The target is a DUF6984 family protein from Hymenobacter.

Target sequence: MSRPLTAKEHFLVTLLLTGTAYADQLLPCLSEQRVTEMGDGSMGSVQFYPPSVNAERRFGDAVAEVWLKDEDGMSVLVTLLVDQHGQLHELDVWKVDFSPTVNLQIPSCN

Starting binder sequence: GYEVELLRADEVMIGYYRYYFLVTDENGNEHFARLYMDDEKLHLTVEGIDDPEVKAEIIELMKEVVQ

This is the structural model for those sequences.
């Protein structure tokens, strides 16, 4: 079942898009985006819905990435992926020990 | 040199793979890494290693493991 981006997800995608070639096209659309949670062991990855290309997913680009820390101190790599049409595909959240994310520490604007 | 150990492999999309690795340097320091790879291009991220020449060496080791 799809849902809108959470506030934390919206901030992460904004952070990742800012300064990239994709920002002008994709930033204005974020409030309308919907996602499904991926079965990644509760690390927090989401796939953007509906997949705007047909049923066949094809890679476009790994737009941007950032290393963050989870509350327990483990490193987490967050990566934003687009498909071959430049449409949002996945927000990948990889905690390096593959354990569930407790509370991902996101830099504030202050 | 470096040593690499494959931790997990996912097919993200048809023909597009994501590999998670542990990279160990000559001094025993461990670095977590993730490789995206398909037929045309790859993208390697290694925690704490940004030197393109070092990353190129690590990529060749990783290719031997996954190909």
């Amino acid at each position: 079942m799809s849902r809108p981006l959470t506030a934390k997800e919206h901030f992460l995608v904004t952070l990742l898009l800012t300064g990239t070639a994709y920002a002008d096209q994709l930033l204005p659309c974020l409030s309308e985006q919907r996602v499904t949670e991926m079965g990644d062991g509760s690390m927090g990855s989401v796939q953007f819905y509906p997949p705007s290309v047909n049923a066949e997913r094809r890679f476009g680009d790994a737009v941007a990435e950032v290393w963050l820390k989870d509350e327990d101190g483990m490193s987490v790599l967050v990566t934003l992926l687009v498909d071959q049409h430049g449409q949002l595909h996945e927000l990948d959240v990889w905690k390096v020990d593959f354990s569930p994310t407790v509370n991902l520490q996101i830099p504030s604007c202050n | 040199g470096y040593e690499v150990e494959l931790l997990r492999a996912d097919e993200v999309m048809i023909g597009y793979y994501r590999y998670y690795f542990l990279v160990t340097d000559e001094n025993g320091n461990e670095h977590f890494a993730r490789l995206y790879m398909d037929d045309e291009k790859l993208h390697l991220t290694v925690e704490g290693i940004d030197d393109p020449e070092v990353k190129a060496e690590i990529i060749e080791l990783m290719k031997e493991v996954v190909q």

Every structure described here is a prediction, and every statement about binding is inferred from those structures rather than measured.

## Trial 1: R34K

R34K, in the binder's third strand, is predicted to be harmful. Arg34 forms a salt bridge with target Glu65, hydrogen-bonds to Thr79 and lies against Leu77 and Trp94. Lysine keeps the nonpolar contacts but pairs with target Asp92, giving up Glu65 and Thr79. Positive charge alone seems insufficient, perhaps because arginine's longer reach and broad guanidinium group let it bridge separate polar partners.

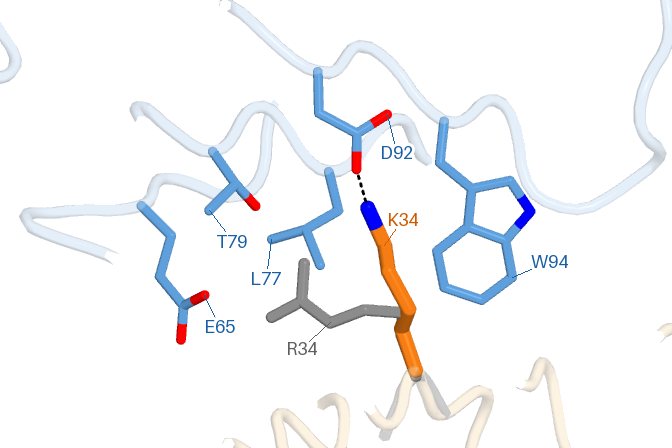
R34K beside target Glu65, Leu77, Thr79, Asp92 and Trp94, with the old side chain in gray, the new one in orange and target residues in blue. In every panel, a dashed line is a polar contact in that particular model; the text follows the consensus of the predictions, so the two can differ.

## Trial 2: R34F

With R34F, predicted affinity falls sharply. Phenylalanine still rests on target Leu77 and Trp94, but it can make neither the salt bridge to Glu65 nor the hydrogen bond to Thr79. Together with the milder loss for lysine, this suggests that the site needs a positive charge as well as nonpolar packing. The binder keeps Arg34.

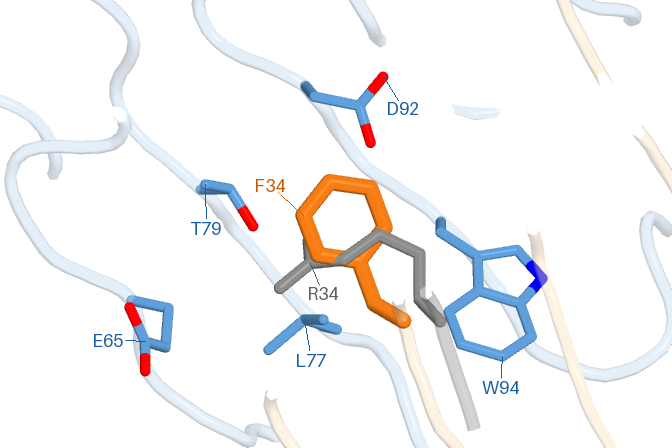
R34F with target Glu65, Leu77, Thr79, Asp92 and Trp94.

## Trial 3: V46T

V46T, in the fourth strand, leaves predicted affinity essentially unchanged. Valine and threonine have similar branched shapes, and each only grazes target Trp67. The added hydroxyl finds no partner on the target, and the starting sequence remains the best design so far.

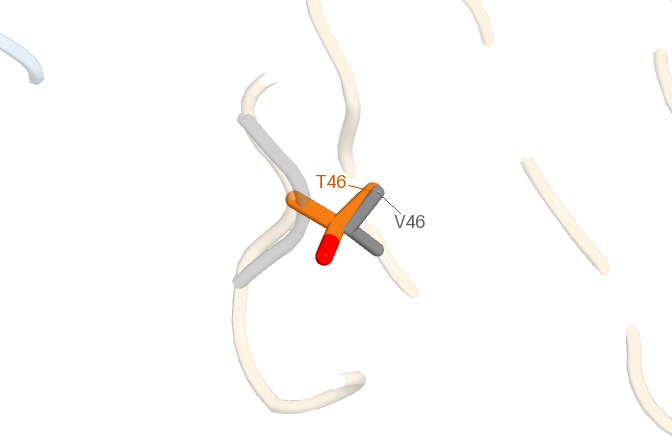
V46T, with no target residue near enough to be drawn.

## Trial 4: Y16F

Y16F, in the second strand, is computed to be favorable. The ring lies against target Phe59 with or without its hydroxyl. Elsewhere, binder Tyr36 gains contact with target Thr79, and binder His43 with target Ala62. Removing the hydroxyl may let the binder settle a little differently, although the contacts at position 16 do not themselves explain the gain. Y16F is carried forward in the best design so far.

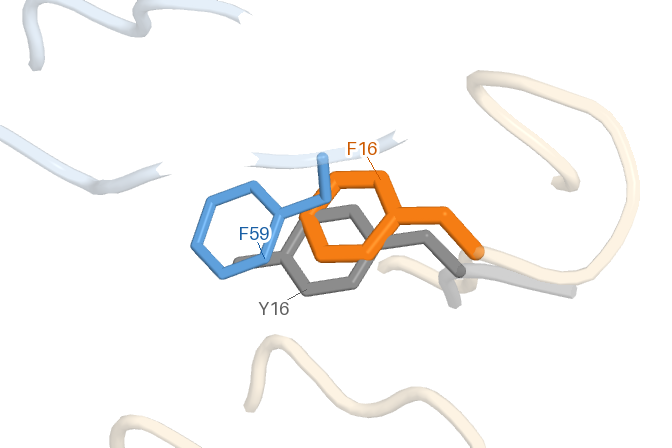
Y16F next to target Phe59.

## Trial 5: D38K

The loop edit D38K yields a much poorer predicted binder. Asp38 only skims target Phe59, whereas lysine lies against both Phe59 and Arg58, bringing a positive side chain up to a positive target residue. Binder Arg34 picks up a salt bridge to target Asp92, but packing is lost between binder Leu7 and target Phe98, Arg18 and target Asp92, and Arg34 and target Leu77. Charge repulsion or an altered loop may outweigh the added local contact. Asp38 stays.

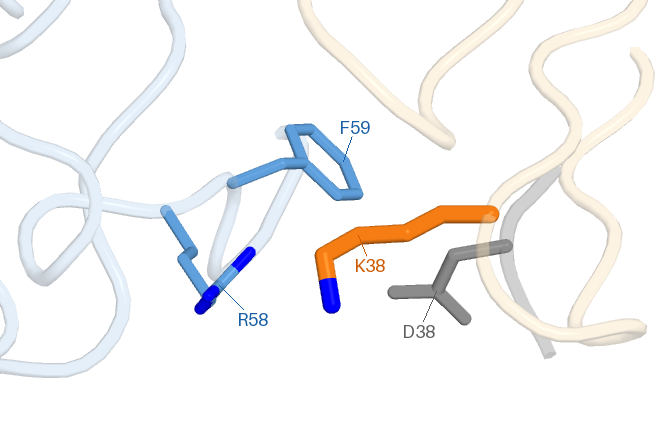
D38K near target Arg58 and Phe59.

## Trial 6: I14D

I14D is predicted to be harmless, though it brings no gain. Ile14, in a binder loop, touches target Ala55, while aspartate makes no lasting contact with the target. This small nonpolar contact apparently contributes little, and the edit is not adopted.

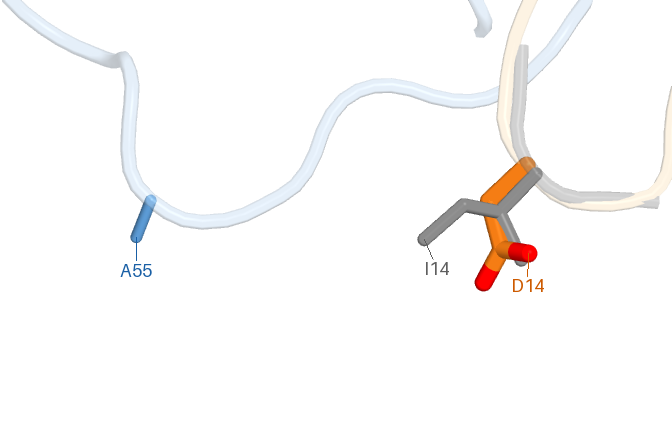
I14D near target Ala55.

## Trial 7: D51N

The D51N variant is predicted to bind about as well as the best design so far. Neither side chain at this loop position engages the target consistently, so removing the negative charge probably has little bearing on the interface. Asp51 is retained.

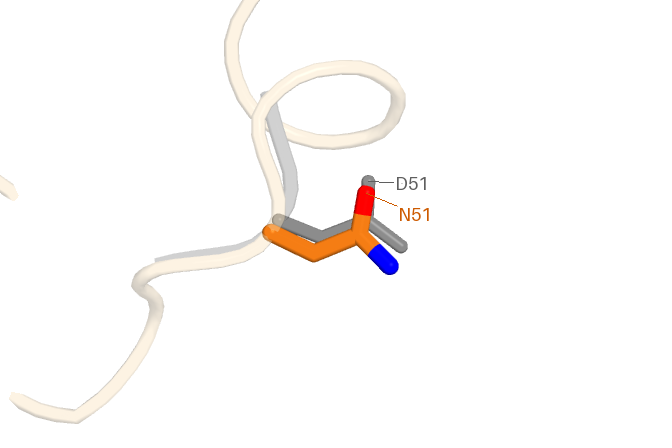
D51N, with no target residue within drawing range.

## Trial 8: V12A

V12A, in the first strand, is computed to be neutral. Valine brushes target His89 and Glu90, and the shorter alanine loses even that. Binder Arg34 gains packing on target Thr79 and a salt bridge to Asp92, while Leu7 comes away from target Phe98 and Arg18 stops packing against Asp92. These shifts either cancel or matter little, which also suggests that the same losses do not by themselves explain D38K. Val12 stays.

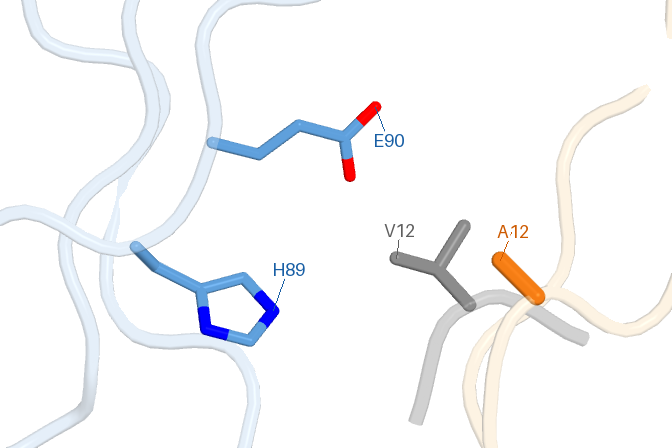
V12A with target His89 and Glu90.

## Trial 9: R8V

Predicted affinity holds steady with R8V. Arginine and valine at this first-strand position both lie against target Phe98, so the contact seems to need neither a long side chain nor a positive charge. Binder Tyr20 gains a hydrogen bond to target Asp92, and binder His43 leaves target Ala62, with no net benefit. The edit is not kept.

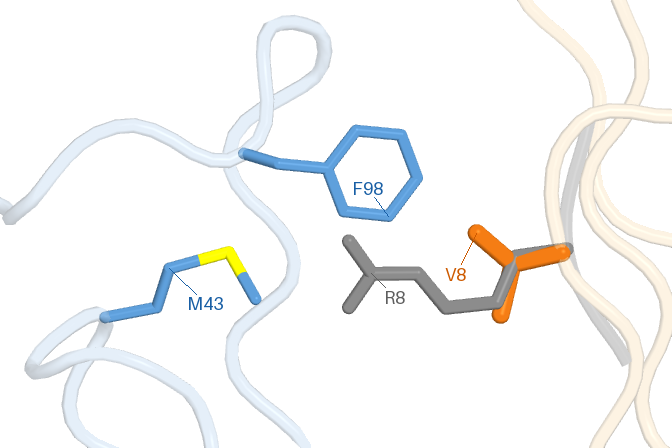
R8V beside target Met43 and Phe98.

## Trial 10: E47F

E47F is predicted to be very harmful. Glu47, in the loop after the fourth strand, rests on target Trp67 and hydrogen-bonds to Ser75. Phenylalanine preserves contact with Trp67 but cannot form that bond, and a new salt bridge from binder Arg34 to target Asp92 does not make up the difference. An aromatic ring might seem a natural partner for tryptophan, yet this site appears to prefer a flexible side chain with a polar tip. Glu47 remains.

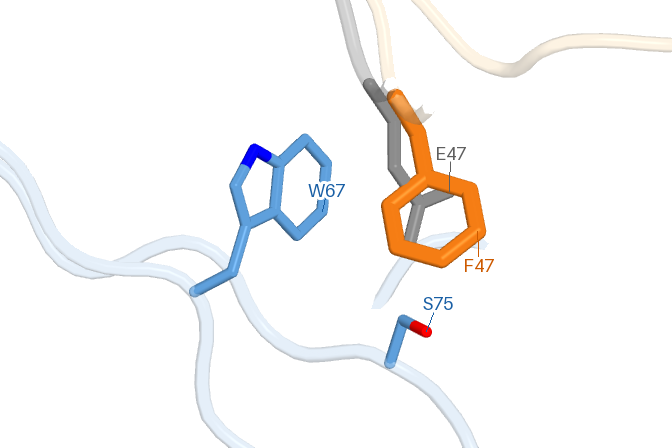
E47F with target Trp67 and Ser75.

## Trial 11: A33Y

The A33Y variant, altered in the third strand, is predicted to bind far worse. Alanine and tyrosine both make only glancing contact with target Trp94. Because side chains alternate along a strand, and the flanking Phe32 and Arg34 face the target, residue 33 probably points into the binder, where a large ring could distort the sheet.

Contacts do shift across the interface. Binder Tyr36 leaves target Ala62 and Thr79, Arg18 no longer packs against target Asp92, and Glu47 approaches the like-charged target Glu65. New contacts from binder Tyr20 to Asp92 and from Arg34 to Thr79 do not compensate, and the edit is dropped.

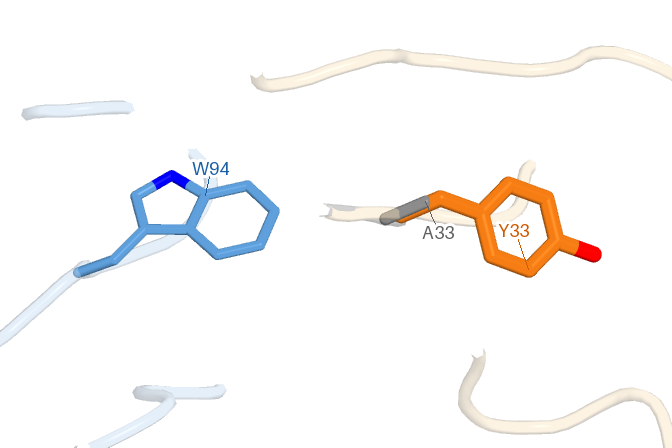
A33Y near target Trp94.

## Trial 12: T45R

Predicted affinity falls with T45R, in the fourth strand. Thr45 hydrogen-bonds to target Glu65 and fits against Glu65, Trp67 and Leu77. Arginine keeps that packing and replaces the hydrogen bond with a salt bridge, while binder Tyr20 gains a hydrogen bond to target Asp92. The contacts alone do not account for the loss. Glu65 already pairs with binder Arg34, so another long, positive side chain may crowd the site, and threonine also suits a strand well. Thr45 is kept.

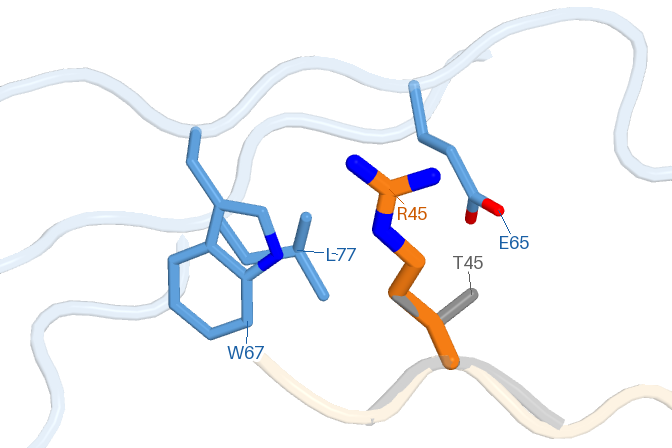
T45R against target Glu65, Trp67 and Leu77.

## Trial 13: A33Q

A33Q is computed to be strongly unfavorable. The slight contact of Ala33 with target Trp94 disappears, and the binder takes up a different pose on the target. As with tyrosine, the likely difficulty is fitting a larger side chain into the binder's own structure. Ala33 stays.

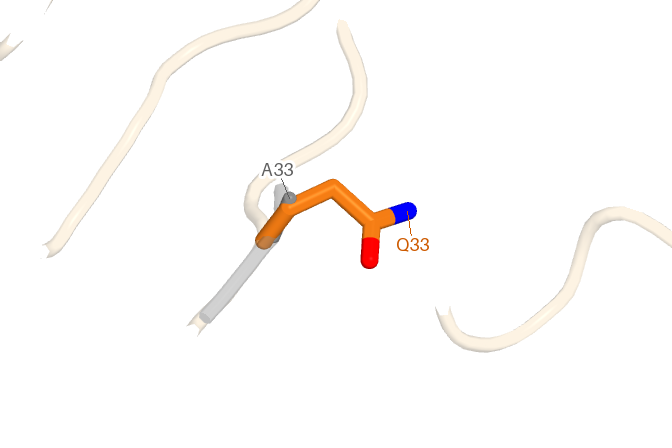
A33Q with the old binder laid onto the new pose and no target residue near enough to be drawn.

## Trial 14: F16D

F16D makes little difference to predicted affinity. Aspartate only skims target Phe59, against which the phenylalanine ring packs. Binder Arg34 gains a salt bridge to target Asp92 as Arg18 loses its packing there. Ring contact at position 16 thus appears dispensable, and the benefit of Y16F may owe more to removing tyrosine than to any special fit of phenylalanine. The best design so far keeps Phe16.

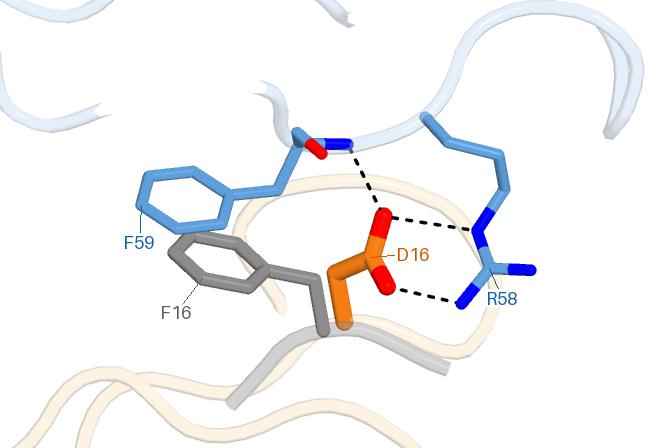
F16D near target Arg58 and Phe59.

## Trial 15: H43N

H43N, in the fourth strand, gives a better predicted binder. His43 touches target Ala62 and hydrogen-bonds to Glu65, whereas the smaller asparagine only just reaches Glu65. Meanwhile, binder Tyr20 takes over from Tyr36 in hydrogen-bonding to target Asp92. That Tyr20 bond also appears in variants with no predicted gain, so it is unlikely to be the whole explanation. A smaller residue may ease crowding around Glu65, which binder Arg34 and Thr45 already engage. H43N joins Y16F in the best design so far.

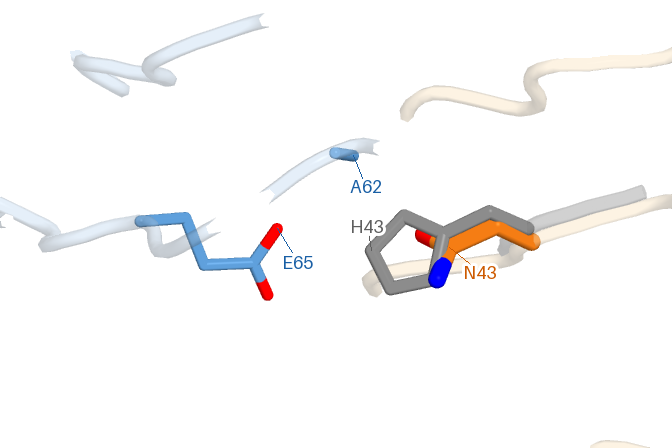
H43N with target Ala62 and Glu65.

## Trial 16: R18D

R18D, in the second strand, causes a steep fall in predicted affinity. Arg18 forms salt bridges with target Glu90 and Asp92 and lies against the latter. Aspartate removes these interactions and places a negative charge close to Asp92, probably turning attraction into repulsion. The hydrogen bond to Asp92 also passes from binder Tyr20 back to Tyr36, and binder Asn43 gains contact with target Ala62. Arg18 is retained.

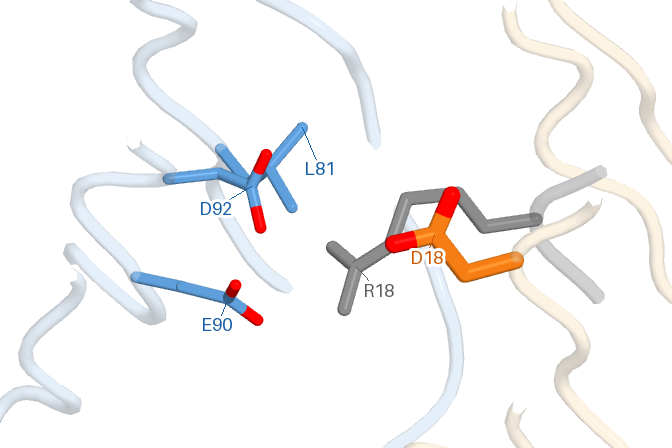
R18D facing target Leu81, Glu90 and Asp92.

## Trial 17: A33E

A33E is predicted to be highly harmful. Glutamate, like alanine, scarcely reaches target Trp94, but other contacts change. Binder Arg34 loses its packing on Trp94, Tyr36 on target Thr79, and Lys41 on target Phe59, while binder Glu47 moves close to the negative target Glu65. A new salt bridge from binder Glu40 to target Arg58 and contact between Arg34 and Thr79 do not offset this. Aromatic, neutral polar and acidic replacements all fare badly, pointing to size as the shared problem. Ala33 again stays.

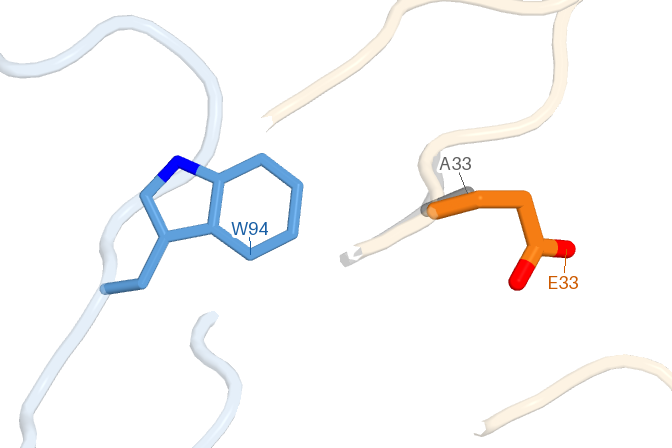
A33E beside target Trp94.

## Trial 18: P52D

P52D, in the binder's helix, is computed to be neither favorable nor unfavorable. Neither residue has a persistent contact with the target, and both are common near the start of a helix, which may be why the exchange is tolerated. It is not carried forward.

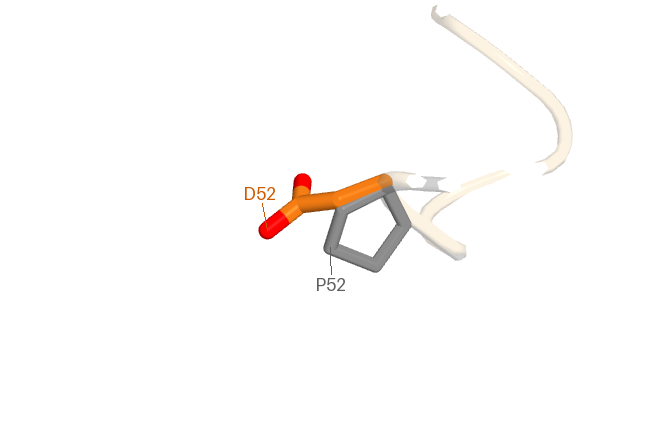
P52D, with no target residue close enough to be shown.

## Trial 19: R8E

With R8E, the design is predicted to bind much as before. Glutamate lies against target Phe98, as arginine and valine do. Since positive, nonpolar and negative side chains perform alike, the contact probably relies on the carbon atoms near the backbone and is indifferent to charge. Arg8 remains.

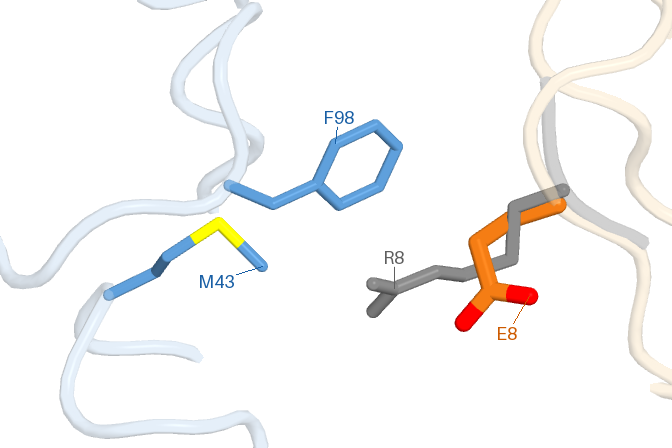
R8E with target Met43 and Phe98.

## Final design

The best design overall carries Y16F and H43N. It is predicted to bind far better than the starting design, and its interface is modelled with confidence.

Final sequence: GYEVELLRADEVMIGFYRYYFLVTDENGNEHFARLYMDDEKLNLTVEGIDDPEVKAEIIELMKEVVQ

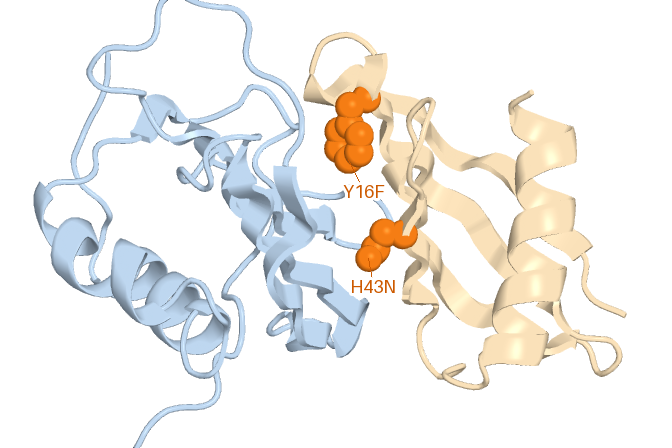
The final complex, with the target in pale blue, the binder in pale orange and the side chains changed by Y16F and H43N as orange spheres.

## What the predictions favor

The predictions favor a binder sheet that meets the acidic residues on the target's strands with well-placed arginines. Binder Arg18 pairs with target Glu90 and Asp92, and reversing its charge is very costly. Binder Arg34 reaches target Glu65 and Thr79 while lying on Leu77 and Trp94, a role that lysine fills less well and phenylalanine far less well.

Around target Glu65, compact polar side chains are preferred at the neighboring binder positions: threonine over arginine at 45, and asparagine over histidine at 43. Position 47 favors glutamate, which can both rest on target Trp67 and hydrogen-bond to Ser75.

Nonpolar contacts surround these polar ones. Binder Tyr20 and Phe32 cover target Trp94 and its neighbors Phe98 and Val96, Tyr36 lies on target Ala62, Thr79 and Leu81, and Met13, Phe16 and Lys41 meet target Phe59, with Leu7 and Arg8 on Phe98. Of these binder positions only 8 and 16 are tested, so the importance of the rest is inferred from the structure alone. Position 16 favors phenylalanine over tyrosine but also accepts aspartate, and positions 8, 12, 14, 46, 51 and 52 tolerate the replacements tried.

The predictions argue against enlarging binder Ala33, placing lysine at position 38 beside target Arg58, putting an acid at 18, or exchanging the polar groups at 34 and 47 for aromatic rings. An added contact or salt bridge does not by itself raise predicted affinity, and both retained edits make a side chain smaller.